# A minibinder on the helices and loops of a Panacea domain protein

The binder covered an extended surface on a Panacea domain-containing protein from Microbacterium: a helical patch with an exposed tryptophan and isoleucine, a long loop, and the largely hydrophobic flank of the C-terminal helix.

Target sequence: MTDASVLDVAGYVKRAADVGHGDAMRLQKLLYYVQAWHLAWTGRPAFDGPFEAWPKGPVNREVYRVNRYVHQFPAVELPDELREVVDSVIEHYGSRDAQELVELTHRDEPWLEARNGLGTDEPSQQQLRPGTMLDFYTSKAISGSDAPQRVAHVHRSDRADVAAAGARVKEQWREGLALLASR

Starting 93-residue minibinder: MKYRLELLYLKKQNEEIKKFLRRFFRLLRREILTIEEEANALKRYLRSLGYTDFLVEPVTPSPKSPYAVLFVTVYDPKEDEIFSGIIIGKKKR

Predicted structure:
Amino acid sequence: MTDASVLDVAGYVKRAADVGHGDAMRLQKLLYYVQAWHLAWTGRPAFDGPFEAWPKGPVNREVYRVNRYVHQFPAVELPDELREVVDSVIEHYGSRDAQELVELTHRDEPWLEARNGLGTDEPSQQQLRPGTMLDFYTSKAISGSDAPQRVAHVHRSDRADVAAAGARVKEQWREGLALLASR
Amino acid sequence: MKYRLELLYLKKQNEEIKKFLRRFFRLLRREILTIEEEANALKRYLRSLGYTDFLVEPVTPSPKSPYAVLFVTVYDPKEDEIFSGIIIGKKKR
């Protein structure tokens, strides 16, 4: 269960990333990356509802419908942890235009997997798998290739404490290290 | 240069960090990396997750040892605790 709807997140993204009324593709791609990185960072989706492998990249159908027929999204506050994920995604992707974001998603395994060999322009409603999204974007975080950095939740920092704890663990394992070295 | 890494010891159990480490080991391409490169990859992963206070220290017990060790120490601000762990790798044959 998620704390916010995809429409709540869409409304926030439009405001925070200054997404124009006619820039539906950019909205969709930013929402996709919110879900992708929320999965990678927390193991859970940011919102319910799948993305489908449309020709111009992943699309959430509910957002598509509301954008097309209603033209307005809720103007509500997001829970702090979700808002911080969204802000981190916008910091990384938000300066790119719709075409750049589409091209990024076209190179990413979750969309390619769902396309399953279809030509770029062929329509499809095949859903991207959240498990593939989790694994792929986690791998990008590990490699450091074009990966956003999550806004830190750290409220206290004392490098002396961490260093001291590390030294204690190394001392605790001194005999084990010597044994490994002797063999 | 290639190691099979396994999580050997956790000083304190932190289920969230434990999940992240297990995911890291599952997705890391071990056959290519030295222990120092693996340590750097773990540092990048921790930073991506939002951790800012941590140490990842690779240790080779001796120049000829088939083993390498990563000492991992992470401050978890959510729980206000320091997580400590030891990861041991042995060269693949």

At the outset, the binder's two helices lay against the target's Trp41, Thr138 and Ile142, while its sheet followed the target from Val162 through Trp173 to Leu180. All structures and outcomes described here were computed, with designs judged at their predicted interfaces, and none was measured. Each trial modified the best design so far, the incumbent.

## Helix 2 beside the target's Trp41

With E38Y, S48N, P66E and V69I, the binder of trial 1 was expected to bind more tightly. Ser48 had hydrogen-bonded through its backbone to the target's Trp41. Asn48 instead rested against that residue, stayed beside Ala141, and made a backbone hydrogen bond to Arg150. Glu66 reached the target's Arg183, which Pro66 had not, and Ile69 added Leu180 to valine's contact with Leu177. Position 38 stayed off the interface. Credit could not be divided among the four mutations, and all were carried forward.

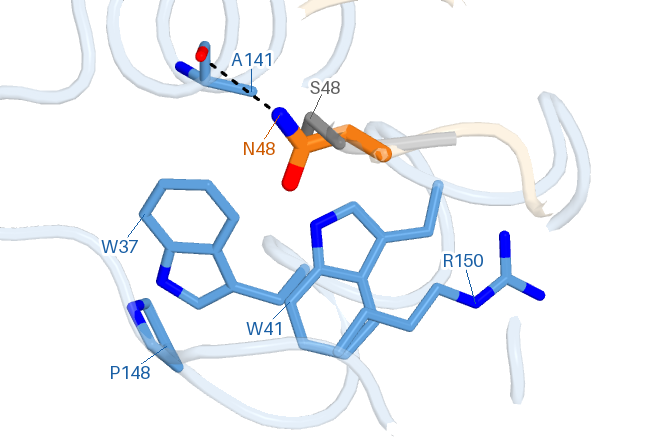
S48N near the target's Trp41, Ala141 and Arg150, with the old side chain gray, the new one orange and target residues blue. Only one of the repeated predictions is pictured each time, with dashes for its possible hydrogen bonds; a bond that most other predictions lack is treated as absent in the text.

Trial 2 combined F20Y, N48S, E81G and I86V, and the predicted call was no real difference. Tyr20 traded phenylalanine's contact with the target's Thr42 for a hydrogen bond to the Trp41 backbone. Ser48 gave up packing against the target's Trp41 and Ala141, the shorter Val86 kept Trp173 but lost Val169, and position 81 made no lasting contact. Gains and losses may have cancelled. The incumbent stayed.

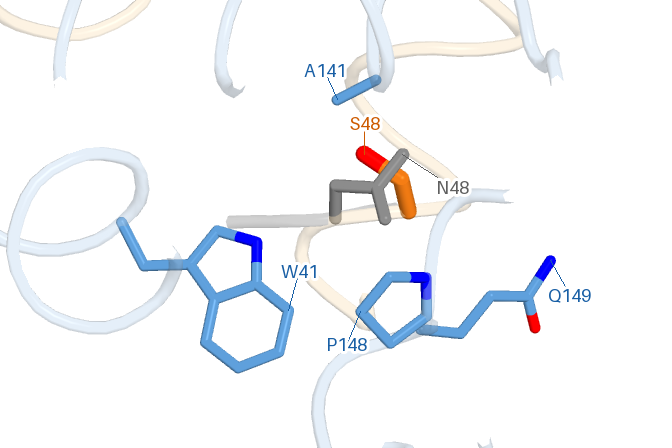
N48S beside the target's Trp41, Ala141, Pro148 and Gln149.

## The sheet near the target's C-terminus

In trial 3, the modelled interaction of the Y67L variant lost a great deal of strength against the incumbent. On strand 3, Tyr67 had spanned the target's Leu180 and Arg183, whereas leucine reached only Leu180. The neighbouring Ser65 and Glu66 lost contacts too, suggesting that the broad ring helped seat this whole corner.

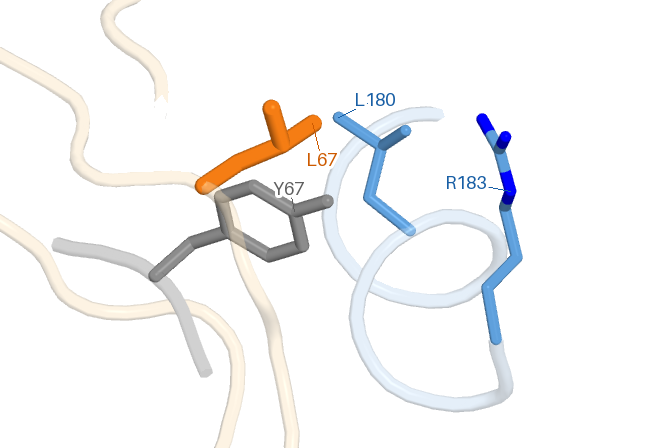
Y67L against the target's Leu180 and Arg183.

With V59I and P61S in trial 4, the binder was expected to bind less tightly. Val59 had only grazed the target's Leu177, but Pro61 had sat against Leu180 and Ala181. Neither replacement held a contact, and the binder's Ser62 lost its hydrogen bond to the Ala181 backbone. Proline's nonpolar, loop-stiffening ring was the likelier loss, though it was not tested alone.

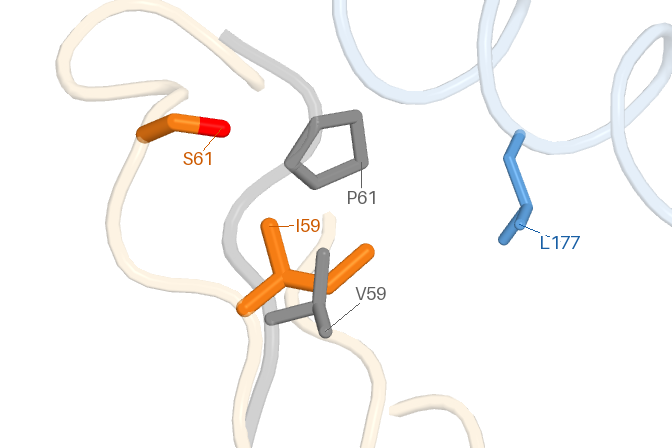
P61S and V59I near the target's Leu177, with the old binder laid onto the new pose.

## The helical face and the interface margins

For Y45M in trial 5, the predicted call was far worse. On helix 2, Tyr45 had lain across the target's Thr138 and Ile142. The methionine variant could not be placed reliably, so its contacts were unknown. A slender, flexible chain was presumably a poor substitute for a flat ring here.

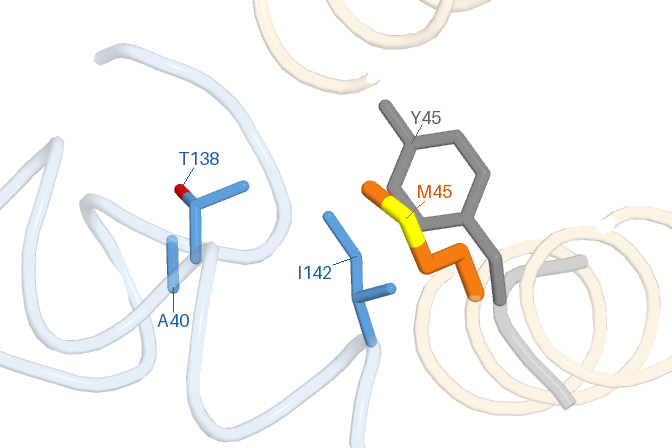
Y45M with the target's Ala40, Thr138 and Ile142.

Trial 6 introduced E16L, L55S, S65K and Y75F, and the computed interaction weakened. Lys65 abandoned serine's hydrogen bond to the backbone of the target's Leu180. Phe75 kept tyrosine's contacts with the target's His155 and Ser157 but lost Arg156. Leu16 dropped a faint contact with the target's Arg44, and position 55 remained marginal. Several small losses may have added up.

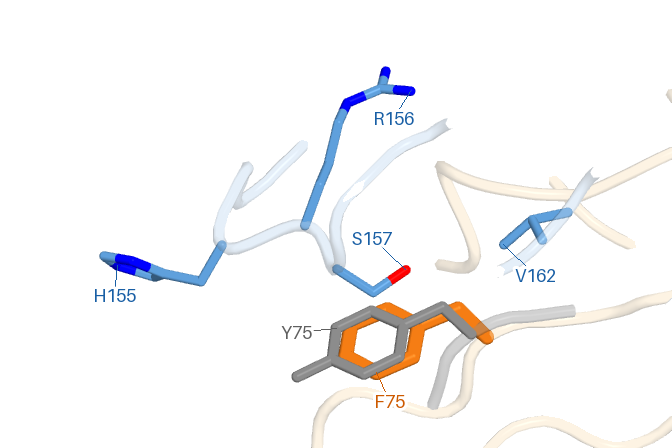
Y75F among the target's His155, Arg156, Ser157 and Val162.

With L27R, R44P, L49V and F54Y, trial 7 was expected to bind much less tightly. No trustworthy binding arrangement emerged. Previously, Leu27 had rested on the target's Asp135 and Thr138, and Leu49 on Trp41. The binder's Arg44 had hydrogen-bonded to the Ile142 backbone, while Phe54 only brushed Val162. Proline inside a helix, or charge at a packed position, could each have been disruptive.

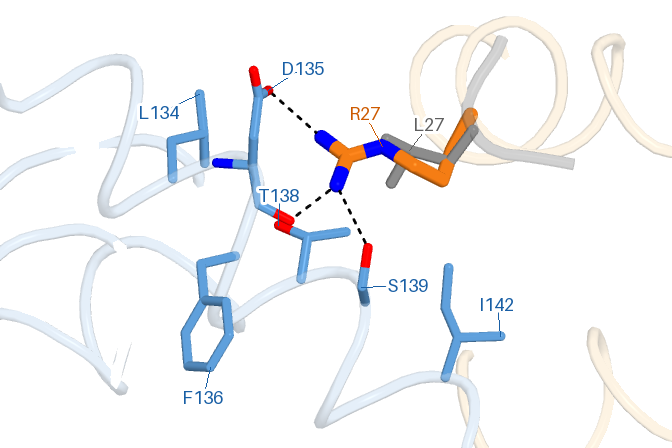
L27R facing the target's Leu134, Asp135, Thr138 and Ile142.

Trial 8 paired K11L with K78N, and the predicted call was worse. Leucine could not reproduce the hydrogen bond from the binder's Lys11 to the target's Gln172. Asn78 removed a positive charge near the target's Arg44, which should have eased repulsion, but any benefit was apparently outweighed.

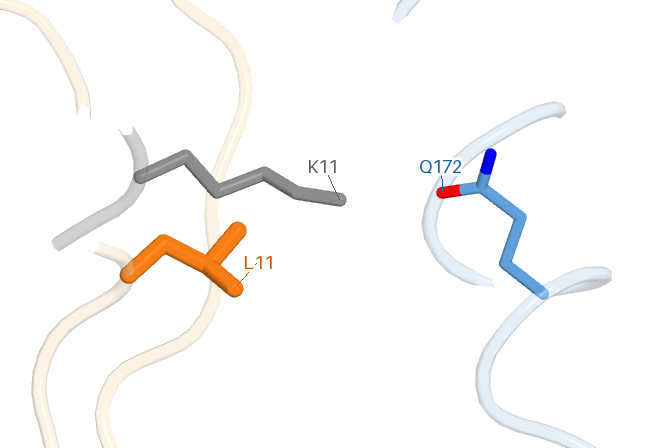
K11L near the target's Gln172.

## The strands and their connecting loops

In trial 9, the I69R variant's modelled interaction fell far below the incumbent's. Ile69 had nestled against the target's Leu177 and Leu180. Arginine left both and merely skimmed Ala181, while the binder's Pro61 and Ser62 lost contacts nearby. This leucine patch probably had no way to accommodate a long, charged side chain.

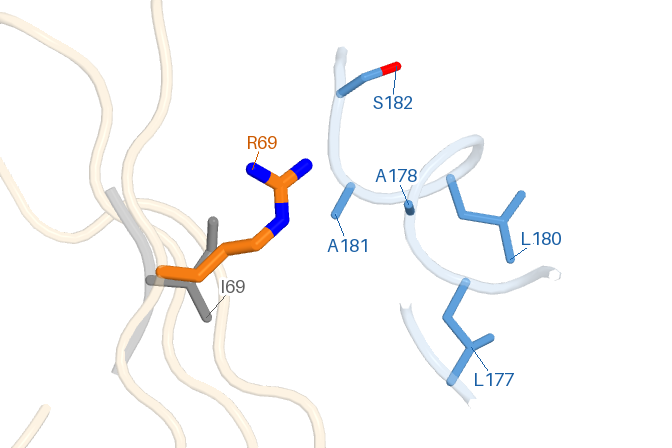
I69R beside the target's Leu177, Leu180 and Ala181.

With R23Q, N48D, P77R and I82V in trial 10, much weaker binding was expected. The complex could not be modelled with confidence. All four original residues had touched the target: Arg23 at Leu134 and Thr138, Asn48 around Trp41, Pro77 at His155, and Ile82 at Asp161, Val162 and Ala165. No single mutation could be blamed.

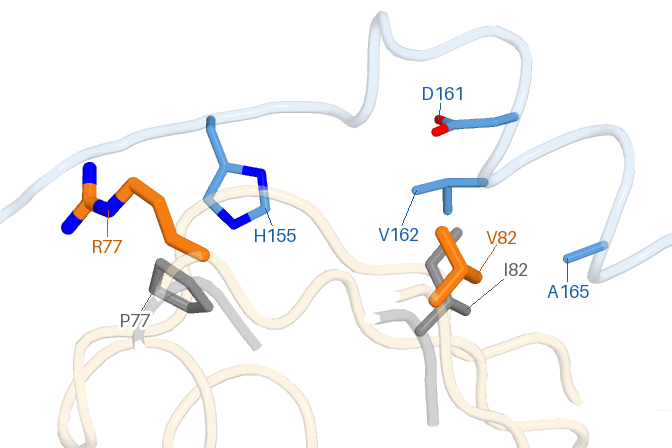
I82V and P77R near the target's His155, Asp161, Val162 and Ala165.

For S65N in trial 11, the predicted call was worse. Asparagine preserved the hydrogen bond to the target's Leu180 backbone, but leaned on Leu180 rather than Ala181, and the binder's Glu66 and Tyr67 both lost Arg183. Taken with the earlier lysine, this suggested that the loop suited a small side chain.

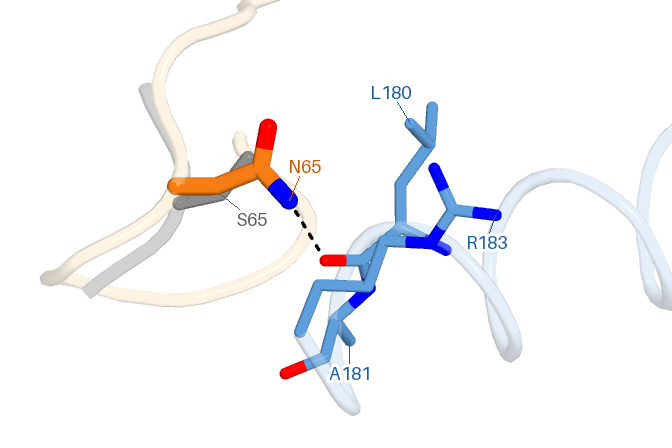
S65N with the target's Leu180, Ala181 and Arg183.

## The helices and sheet around the target's long loop

In trial 12, the R44D variant's computed interaction gained strength, making it the incumbent. The binder's Arg44 had bonded to the target's Ile142 backbone and touched Ser143, whereas aspartate only brushed Ala141 and Ile142. The gains lay with its neighbours: Tyr45 reached the target's Ala141, and Arg47 and Asn48 hydrogen-bonded to Gln149 and Pro148, respectively. Although the binder's Thr52 lost contacts, the shorter side chain may have let helix 2 settle better against the loop.

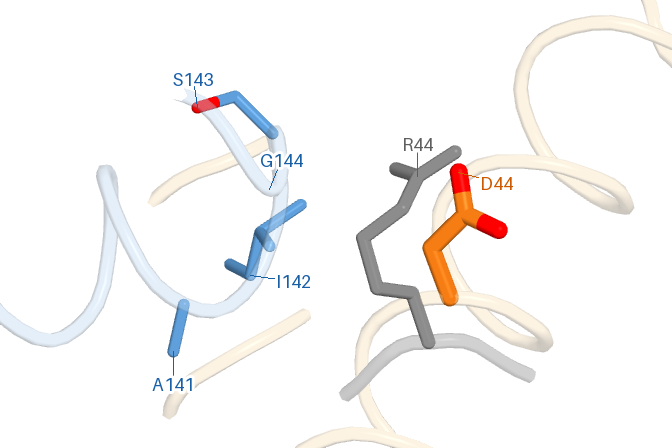
R44D beside the target's Ala141, Ile142, Ser143 and Gly144.

With L55T and I69V, trial 13 was expected to bind more tightly, and both mutations were kept. Threonine, a branched residue well suited to strands, made firm contact with the target's Val162 where leucine had made only a glancing one. Val69, restored from the start, kept Leu177 but released Leu180. Thr55 was the more obvious gain, though neither mutation was isolated.

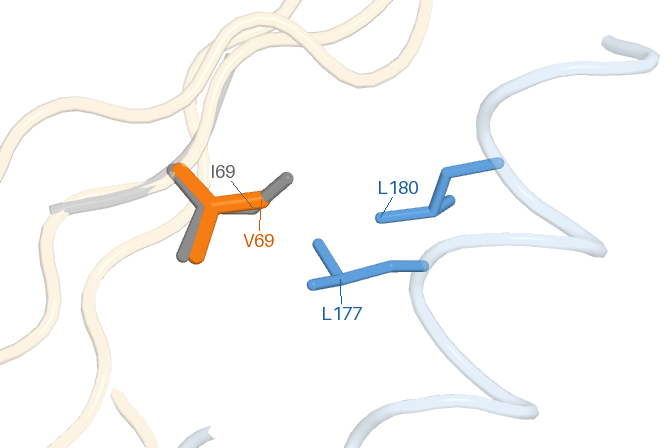
I69V against the target's Leu177 and Leu180.

Trial 14 tested E16L alone, and the predicted call was far worse. Glu16 had made only fleeting contact with the target's Arg150, and leucine made none that lasted. The binder's Arg47 and Asn48 also lost their backbone bonds to Gln149. Negative charge near the target's arginines may have mattered, but so faint a contact did not explain the size of the drop.

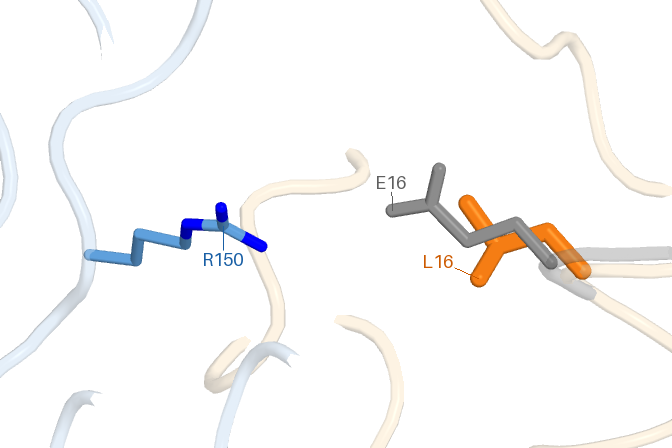
E16L near the target's Arg150.

In trial 15, the N48S variant's modelled interaction lost much of the incumbent's strength. Asn48 had hydrogen-bonded to the target's Trp41 and Pro148 backbone and, through its own backbone, to Gln149 and Arg150. Serine retained only the Arg150 bond and contact with Ala141, probably being too short to bridge helix and loop. The same mutation had been tolerated in trial 2, but alongside other changes and before R44D had rearranged this network.

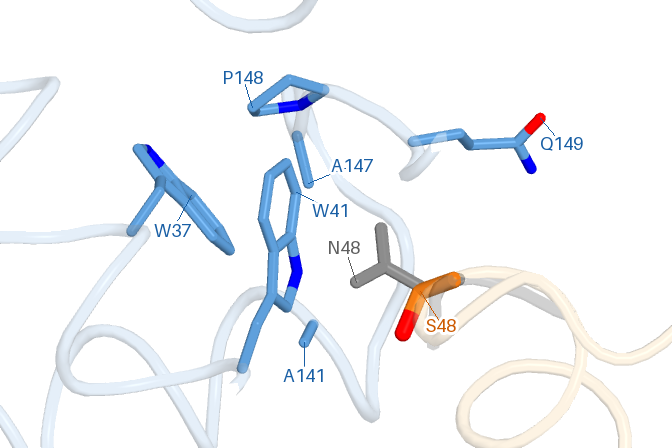
N48S among the target's Trp41, Ala141, Pro148 and Gln149.

## The interface as a whole

The best design came from trial 13 and differed from the start by E38Y, R44D, S48N, L55T and P66E. Its interface was confidently modelled, and it was predicted to bind far better than the starting design.

Final sequence: MKYRLELLYLKKQNEEIKKFLRRFFRLLRREILTIEEYANALKDYLRNLGYTDFTVEPVTPSPKSEYAVLFVTVYDPKEDEIFSGIIIGKKKR

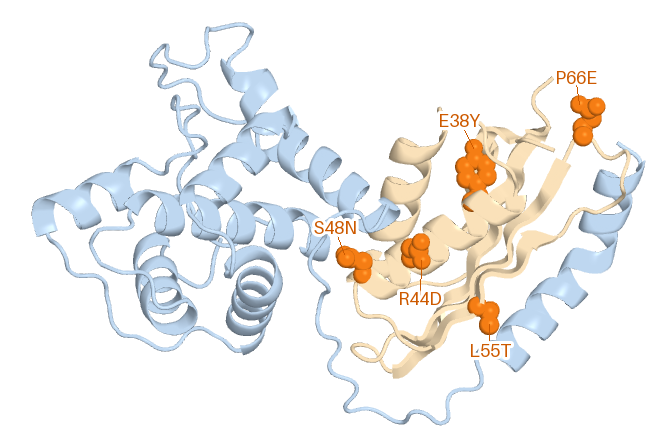
The final complex, with the target pale blue, the binder pale orange and side chains that differ from the start as orange spheres.

On the binder's helices, the predictions favored aromatic Tyr45 over the target's Thr138 and Ile142, an asparagine amide at 48 linking Trp41 to the long loop, aspartate over arginine at 44, and glutamate over leucine at 16. Along the sheet, they favored Tyr67 across the target's Leu180 and Arg183, a branched hydrophobic residue at 69, and a small serine at 65, with less direct support for Thr55 and Pro61. The binder's Phe71 against Trp173, and its Arg26 and Glu57 salt bridges to Asp135 and Lys170, persisted but were never varied. The changes to avoid were replacing the rings at 45 and 67 with aliphatic chains, putting charge against the target's leucine patch, enlarging 65, and shortening 48 once it had engaged the loop.